# Side-chain changes in a minibinder against a HEPN domain-containing protein

A leucine at the end of a helix, right beside a loop glutamate, is the landmark of this site on the target, a HEPN domain-containing protein from Enterobacteriaceae. A 73-residue minibinder wraps around that leucine and lies across the nearby helical surface. All structures and effects described here come from computational prediction, not from measurement.

Target sequence: MESEARNFINSIIKNFKEAIGLINVLMLEPEEPDTLRLLHVKLEVIKAGIEQDIRLLTRSSLNSNAMLCLYPIHNALNALNYCLGILKHMPLNNQFYHDFEEVKHAVNALDAISGRVFTKP

Starting binder: SEMQKLVIKAKKILKKEGFDLDEMVEGFSASVEELRKWKEKFTKIIKKYLPELTPKDIQLLFANVFLNLTGLN

The predicted pose of the binder on its target:
């Protein structure tokens, strides 16, 4: 049913935006190990939630609207995974900033596509 | 916990001072620069009411307030 796929996609978008916000909070004070440890744990929980929502979305009957969201979802998740790998080994480098911009770009694309394809009649 | 009590106290202080918690949360993904402005305002208010907190304490408090508002606590 379209509302089920829309709900999973909305949950994915919300979780990506929360991850972006947590990384932004981390970047305010990137050398504080207690803040880093706290936020890294929360980011891994968010990622696991996104992965679960993707599994549920792809096991459902995907209509053409939901299928348009898959590419930006996977792009955002891949970029987020690279960010999390670098976060384990602070300090942040140019590759981290590039990957973080990729997360933001992919999430913006996902949000825009979702808004167009799930707009009410 | 001691941090949870501090978060609740901070949220009351911030609302009293007119700090827009909802606007901060809604804008969190915009940029680090915007979030820095919110943290500066947050810091000024918290120092007024809780002057015993170090800059490190305030940073951790800011992160935990954010986690609380987004349901990630």
């Amino acid at each position: 049913m379209e509302s089920e796929a829309r709900n999973f996609i909305n949950s994915i978008i919300k979780n990506f935006k929360e991850a972006i916000g947590l990384i932004n909070v981390l970047m305010l004070e990137p050398e504080e190990p207690d803040t880093l440890r706290l936020l890294h744990v929360k980011l891994e929980v968010i990622k696991a939630g996104i992965e679960q929502d993707i599994r549920l979305l792809t096991r459902s009957s995907l209509n053409s609207n939901a299928m348009l969201c898959l590419y930006p979802i996977h792009n955002a998740l891949n970029a987020l995974n690279y960010c999390l790998g670098i976060l384990k080994h602070m300090p942040l480098n140019n590759q981290f900033y590039h990957d973080f911009e990729e997360v933001k770009h992919a999430v913006n694309a996902l949000d825009a596509i979702s808004g167009r394809v799930f707009t009410k009649p | 916990s001691e941090m949870q009590k501090l978060v609740i106290k901070a949220k009351k202080i911030l609302k009293k001072e007119g700090f827009d918690l909802d606007e901060m949360v809604e804008g969190f993904s915009a940029s680090v620069e915007e979030l820095r402005k919110w943290k500066e305002k947050f810091t000024k208010i918290i120092k007024k009411y809780l002057p015993e907190l170090t800059p490190k304490d305030i940073q951790l408090l800011f992160a935990n307030v954010f986690l609380n508002l987004t349901g990630l606590n």

Each mutant is built on the running best and compared with it. Target residues are always marked as such, and all others belong to the binder.

Mutant 1. The Q59Y, T70L mutant is a keeper, predicted to bind far better than the start. In helix 4, Q59 touches target E29 and hydrogen-bonds to target T35. The larger tyrosine lies against target L28, E29, E32 and T35 and hydrogen-bonds to the backbone of target V25. L70 rests on target E18, which threonine only grazes. Better surface coverage probably helps, though neither change is tested alone. Both carry forward.

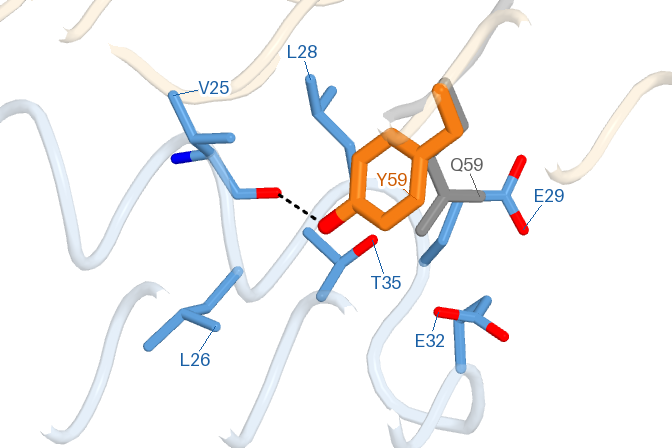
Q59Y among target V25, L28, E29, E32 and T35, with the old side chain gray, the new one orange and target residues blue. These views use one predicted model apiece and draw its polar contacts as dashes; the text counts only contacts that most of the models share.

Mutant 2. For R36W with K39H, modelled binding is much weaker than for the running best. R36 and K39, in helix 3, both lean on target L28, and K39 forms a salt bridge with target E29. The mutant cannot be placed reliably. A shorter, mostly uncharged histidine is unlikely to preserve that bridge, and the bulky tryptophan may also interfere.

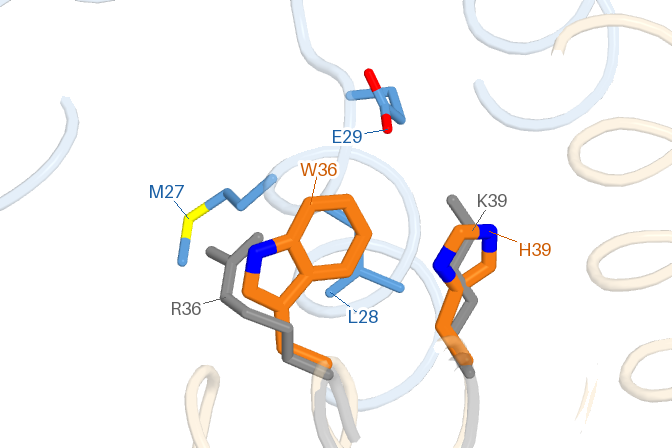
R36W and K39H, overlaid on the earlier pose, beside target M27, L28 and E29.

Mutant 3. Against the target, the F28L, R36K form is predicted to perform worse than the running best. In helix 2, F28 covers target K17, E18 and G21. Leucine retains only the glycine contact and the backbone hydrogen bond to target N24. K36 meets target L28 as arginine does. The smaller footprint at position 28 may explain the loss, but either change could contribute.

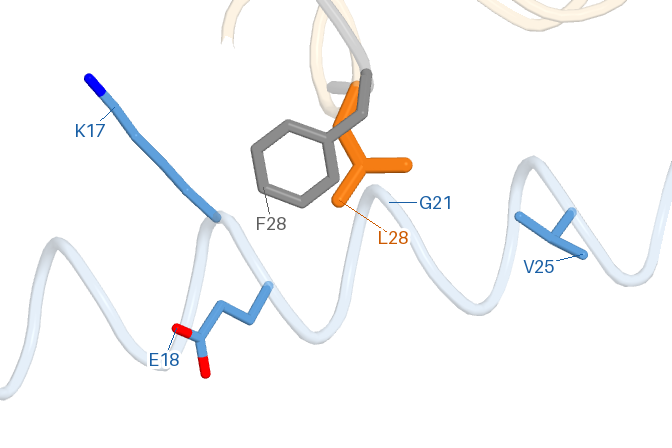
F28L beside target K17, E18, G21 and V25.

Mutant 4. For S31L with L35F, the computed verdict is strongly destabilizing for binding. Loop residue S31 skims target N24, and leucine there finds no lasting partner. In helix 3, F35 touches target N24, V25 and L28, just as L35 does. These contacts do not explain the loss, although the ring may be too large for the space.

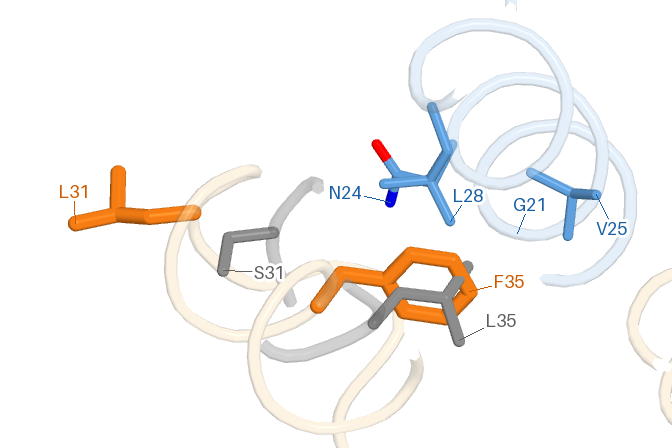
L35F and S31L with target G21, N24, V25 and L28.

Mutant 5. With L72E installed, the binder is expected to be far inferior. L72, in the C-terminal loop, hydrogen-bonds through its backbone to target K42, whereas glutamate holds no stable contact. Although an acid near a lysine looks attractive, it may prefer water and draw the tail away.

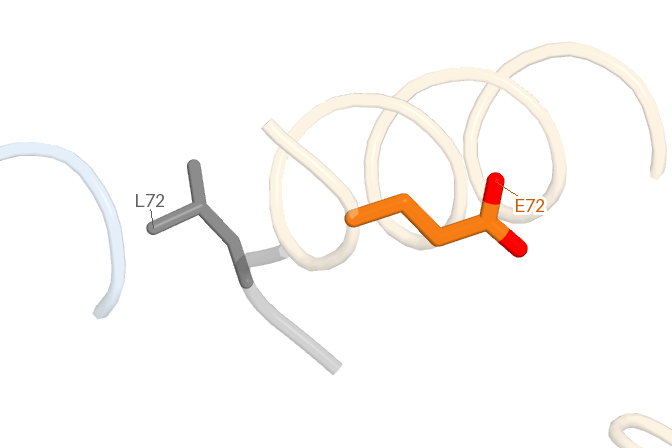
L72E, with the old binder overlaid on the new pose.

Mutant 6. The K39L mutant is one to drop, with far worse predicted binding. Lysine offers both a hydrocarbon stem for target L28 and a positive tip for target E29. Leucine offers only hydrocarbon, and no dependable binding arrangement emerges. This single change suggests that the salt bridge matters, which also fits mutant 2.

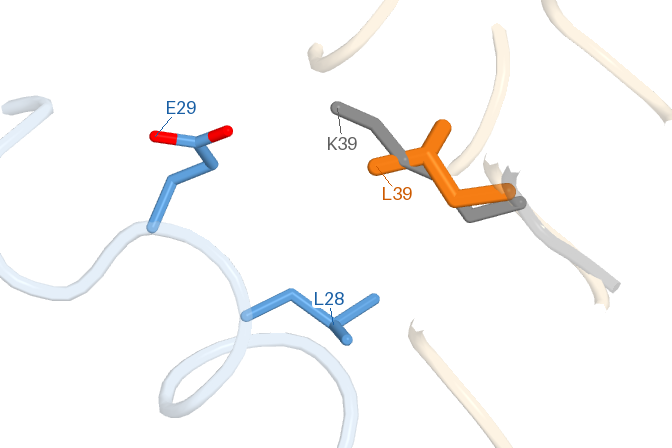
K39L, overlaid on the earlier pose, beside target L28 and E29.

Mutant 7. For L35Y with K56E, computed binding is much weaker than for the running best. L35 sits against target N24, V25 and L28, while K56, in helix 4, forms salt bridges with target E32 and D34. The mutant's position on the target is uncertain. Crowding by tyrosine and repulsion between acids are both plausible causes.

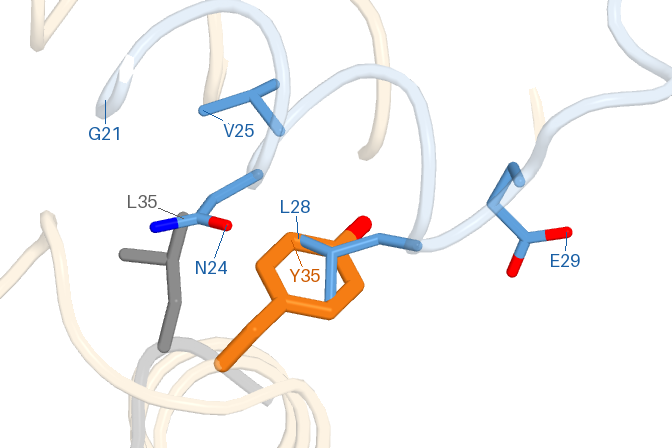
L35Y, overlaid on the earlier pose, near target N24, V25 and L28.

Mutant 8. Against the target, the V32S, N64I form is predicted to perform far worse than the running best. V32, in helix 3, touches target N24, M27 and L28, but serine reaches only the asparagine. In helix 4, I64 settles on target L38, which N64 hardly reaches. Lost hydrophobic contact at position 32 seems the likelier cause, though the pair leaves this open.

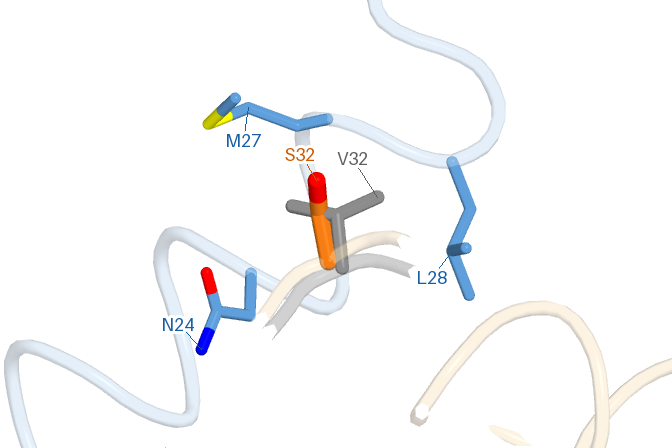
V32S beside target N24, M27 and L28.

Mutant 9. For L35A, the computed verdict is stabilizing for binding, making this the running best. Alanine keeps leucine's contacts with target N24 and L28 but releases target V25. F28 shifts onto that valine from target K17, E18 and G21, S29 hydrogen-bonds to the backbone of target K17, and L72 reaches target I46. A small residue may let the binder settle more comfortably, consistent with both aromatic replacements faring badly.

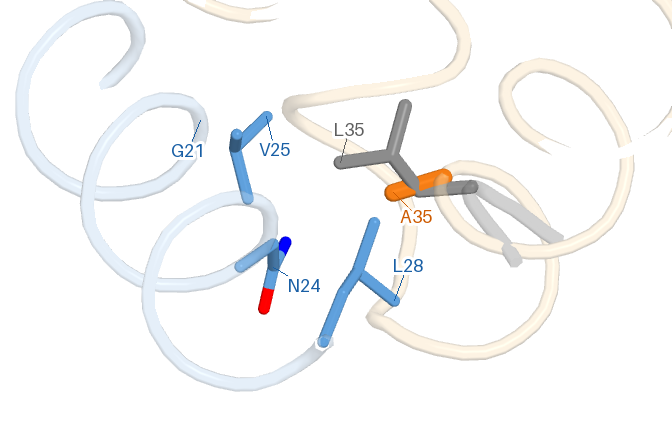
L35A among target G21, N24, V25 and L28.

Mutant 10. With L60R installed, the binder is expected to be roughly equivalent. In helix 4, L60 touches target T35, whereas arginine forms salt bridges with target E32 and D34. Meanwhile K56 loses its bridge to target D34, and A35 its contact with target L28. Gains and losses may cancel, and leucine stays.

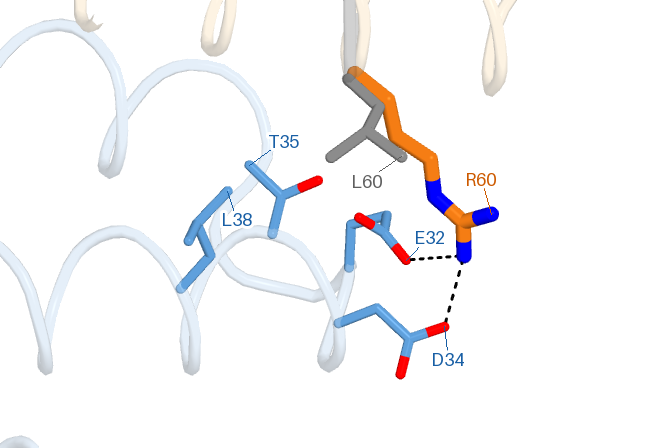
L60R near target E32, D34, T35 and L38.

Mutant 11. The F66H mutant brings no real gain or loss in predicted binding. F66, in helix 4, covers target G21, L22 and V25, and histidine keeps the first two. S29 also loses its hydrogen bond to target K17. A smaller flat ring seems sufficient over the glycine, but the change is not kept.

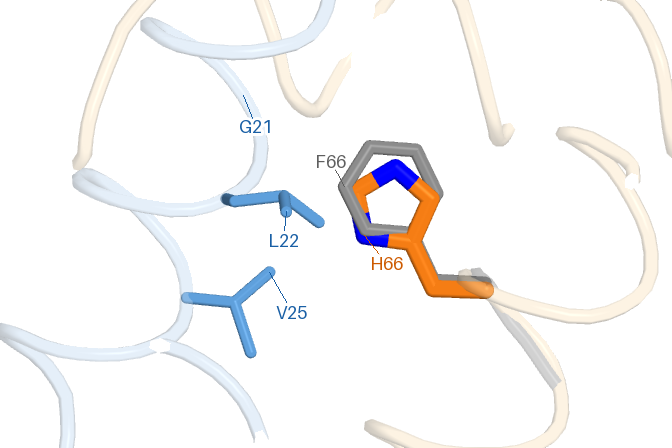
F66H against target G21, L22 and V25.

Mutant 12. For A30S, modelled binding is about as strong as for the running best. Both residues merely brush target N24 from helix 2, so the added hydroxyl probably has little to act on. Alanine remains.

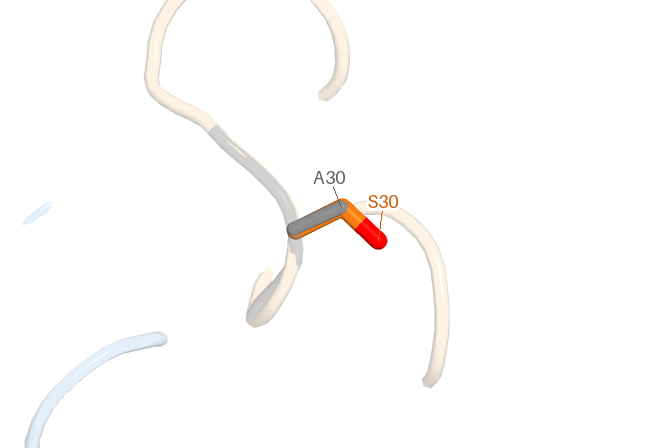
The A30S change in close-up.

Mutant 13. Against the target, the K56A, L67K form is predicted to perform far worse than the running best. Alanine removes the charge that pairs with target E32 and D34. In helix 4, L67 nestles among target L22, L38, L39 and K42, so lysine would bring a charge among leucines and beside another lysine. Either change could hurt, and there is no trustworthy model of the complex to separate them.

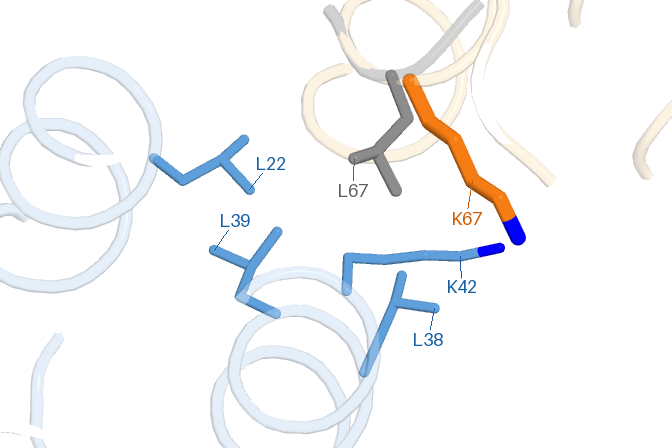
L67K, overlaid on the earlier pose, among target L22, L38, L39 and K42.

Mutant 14. For F28I with S29K, the computed verdict is stabilizing for binding, and both changes join the running best. I28 touches target G21 where phenylalanine touches target V25, and keeps the backbone hydrogen bond to target N24. K29 still lies against target K17 but lacks serine's hydrogen bond. The contacts offer no clear reason for the gain, and neither change earns the credit alone.

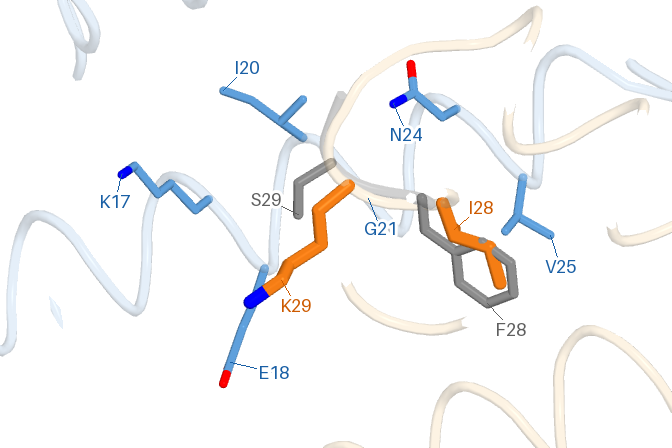
S29K and F28I near target K17, G21, N24 and V25.

Mutant 15. With N64M installed, the binder is expected to be about equivalent. Methionine rests on target L38, which asparagine only grazes, and the backbone of N73 gains a hydrogen bond to target K42. Extra contacts need not improve a prediction, and N64 stays.

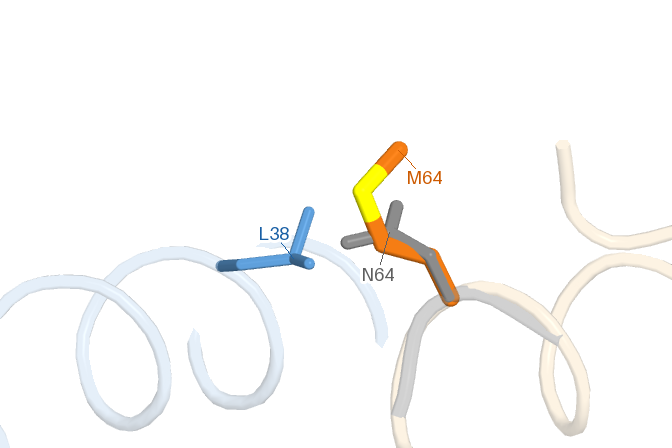
N64M beside target L38.

Mutant 16. The Y59F, L67V mutant leaves predicted binding essentially level and is not kept. F59 lacks tyrosine's hydrogen bonds to the backbone of target V25 and L26, yet lies against target V25, L28, E29, E32 and T35. V67 leaves the target's leucines and touches only target K42. K56 loses its salt bridges, while L60, L70 and L72 gain contacts that may compensate. The ring at position 59 may therefore matter more than its hydroxyl.

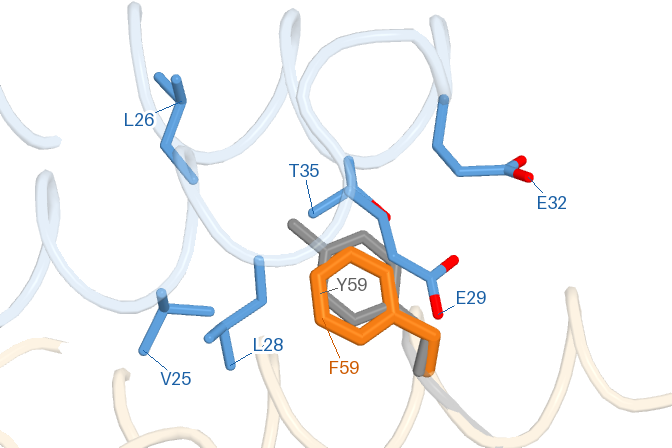
Y59F among target V25, L26, L28, E29, E32 and T35.

The best design overall is mutant 14, which carries F28I, S29K, L35A, Q59Y and T70L. Its interface is modelled with confidence, and it is predicted to bind far better than the start.

Final binder: SEMQKLVIKAKKILKKEGFDLDEMVEGIKASVEEARKWKEKFTKIIKKYLPELTPKDIYLLFANVFLNLLGLN

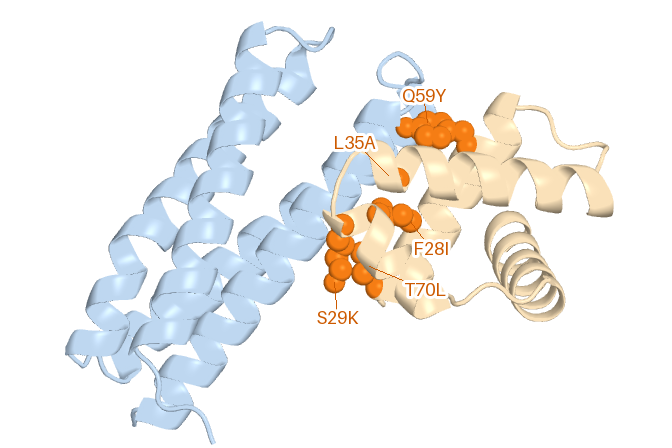
The whole final complex, with the target pale blue, the binder pale orange and side chains that differ from the start as orange spheres.

Around target N24, M27, L28 and E29, the predictions favor a hydrophobic residue at binder position 32, a small one at 35 and lysine at 39. In helix 4 they favor an aromatic ring at 59, facing the target's acidic loop, together with leucine at 70. A flat ring at 66 suits target G21 and L22, and nonpolar residues at 67 and 72 suit the region around target K42. In helix 2, I28 and K29 are favored as a pair. K56 complements target E32 and D34, although its salt bridges appear replaceable.

The clearest changes to avoid are leucine at 39 and glutamate at 72. Paired changes also caution against an aromatic at 35, serine at 32, an acid at 56 and a charge at 67. The extra contacts offered by arginine at 60 or methionine at 64 bring no predicted benefit.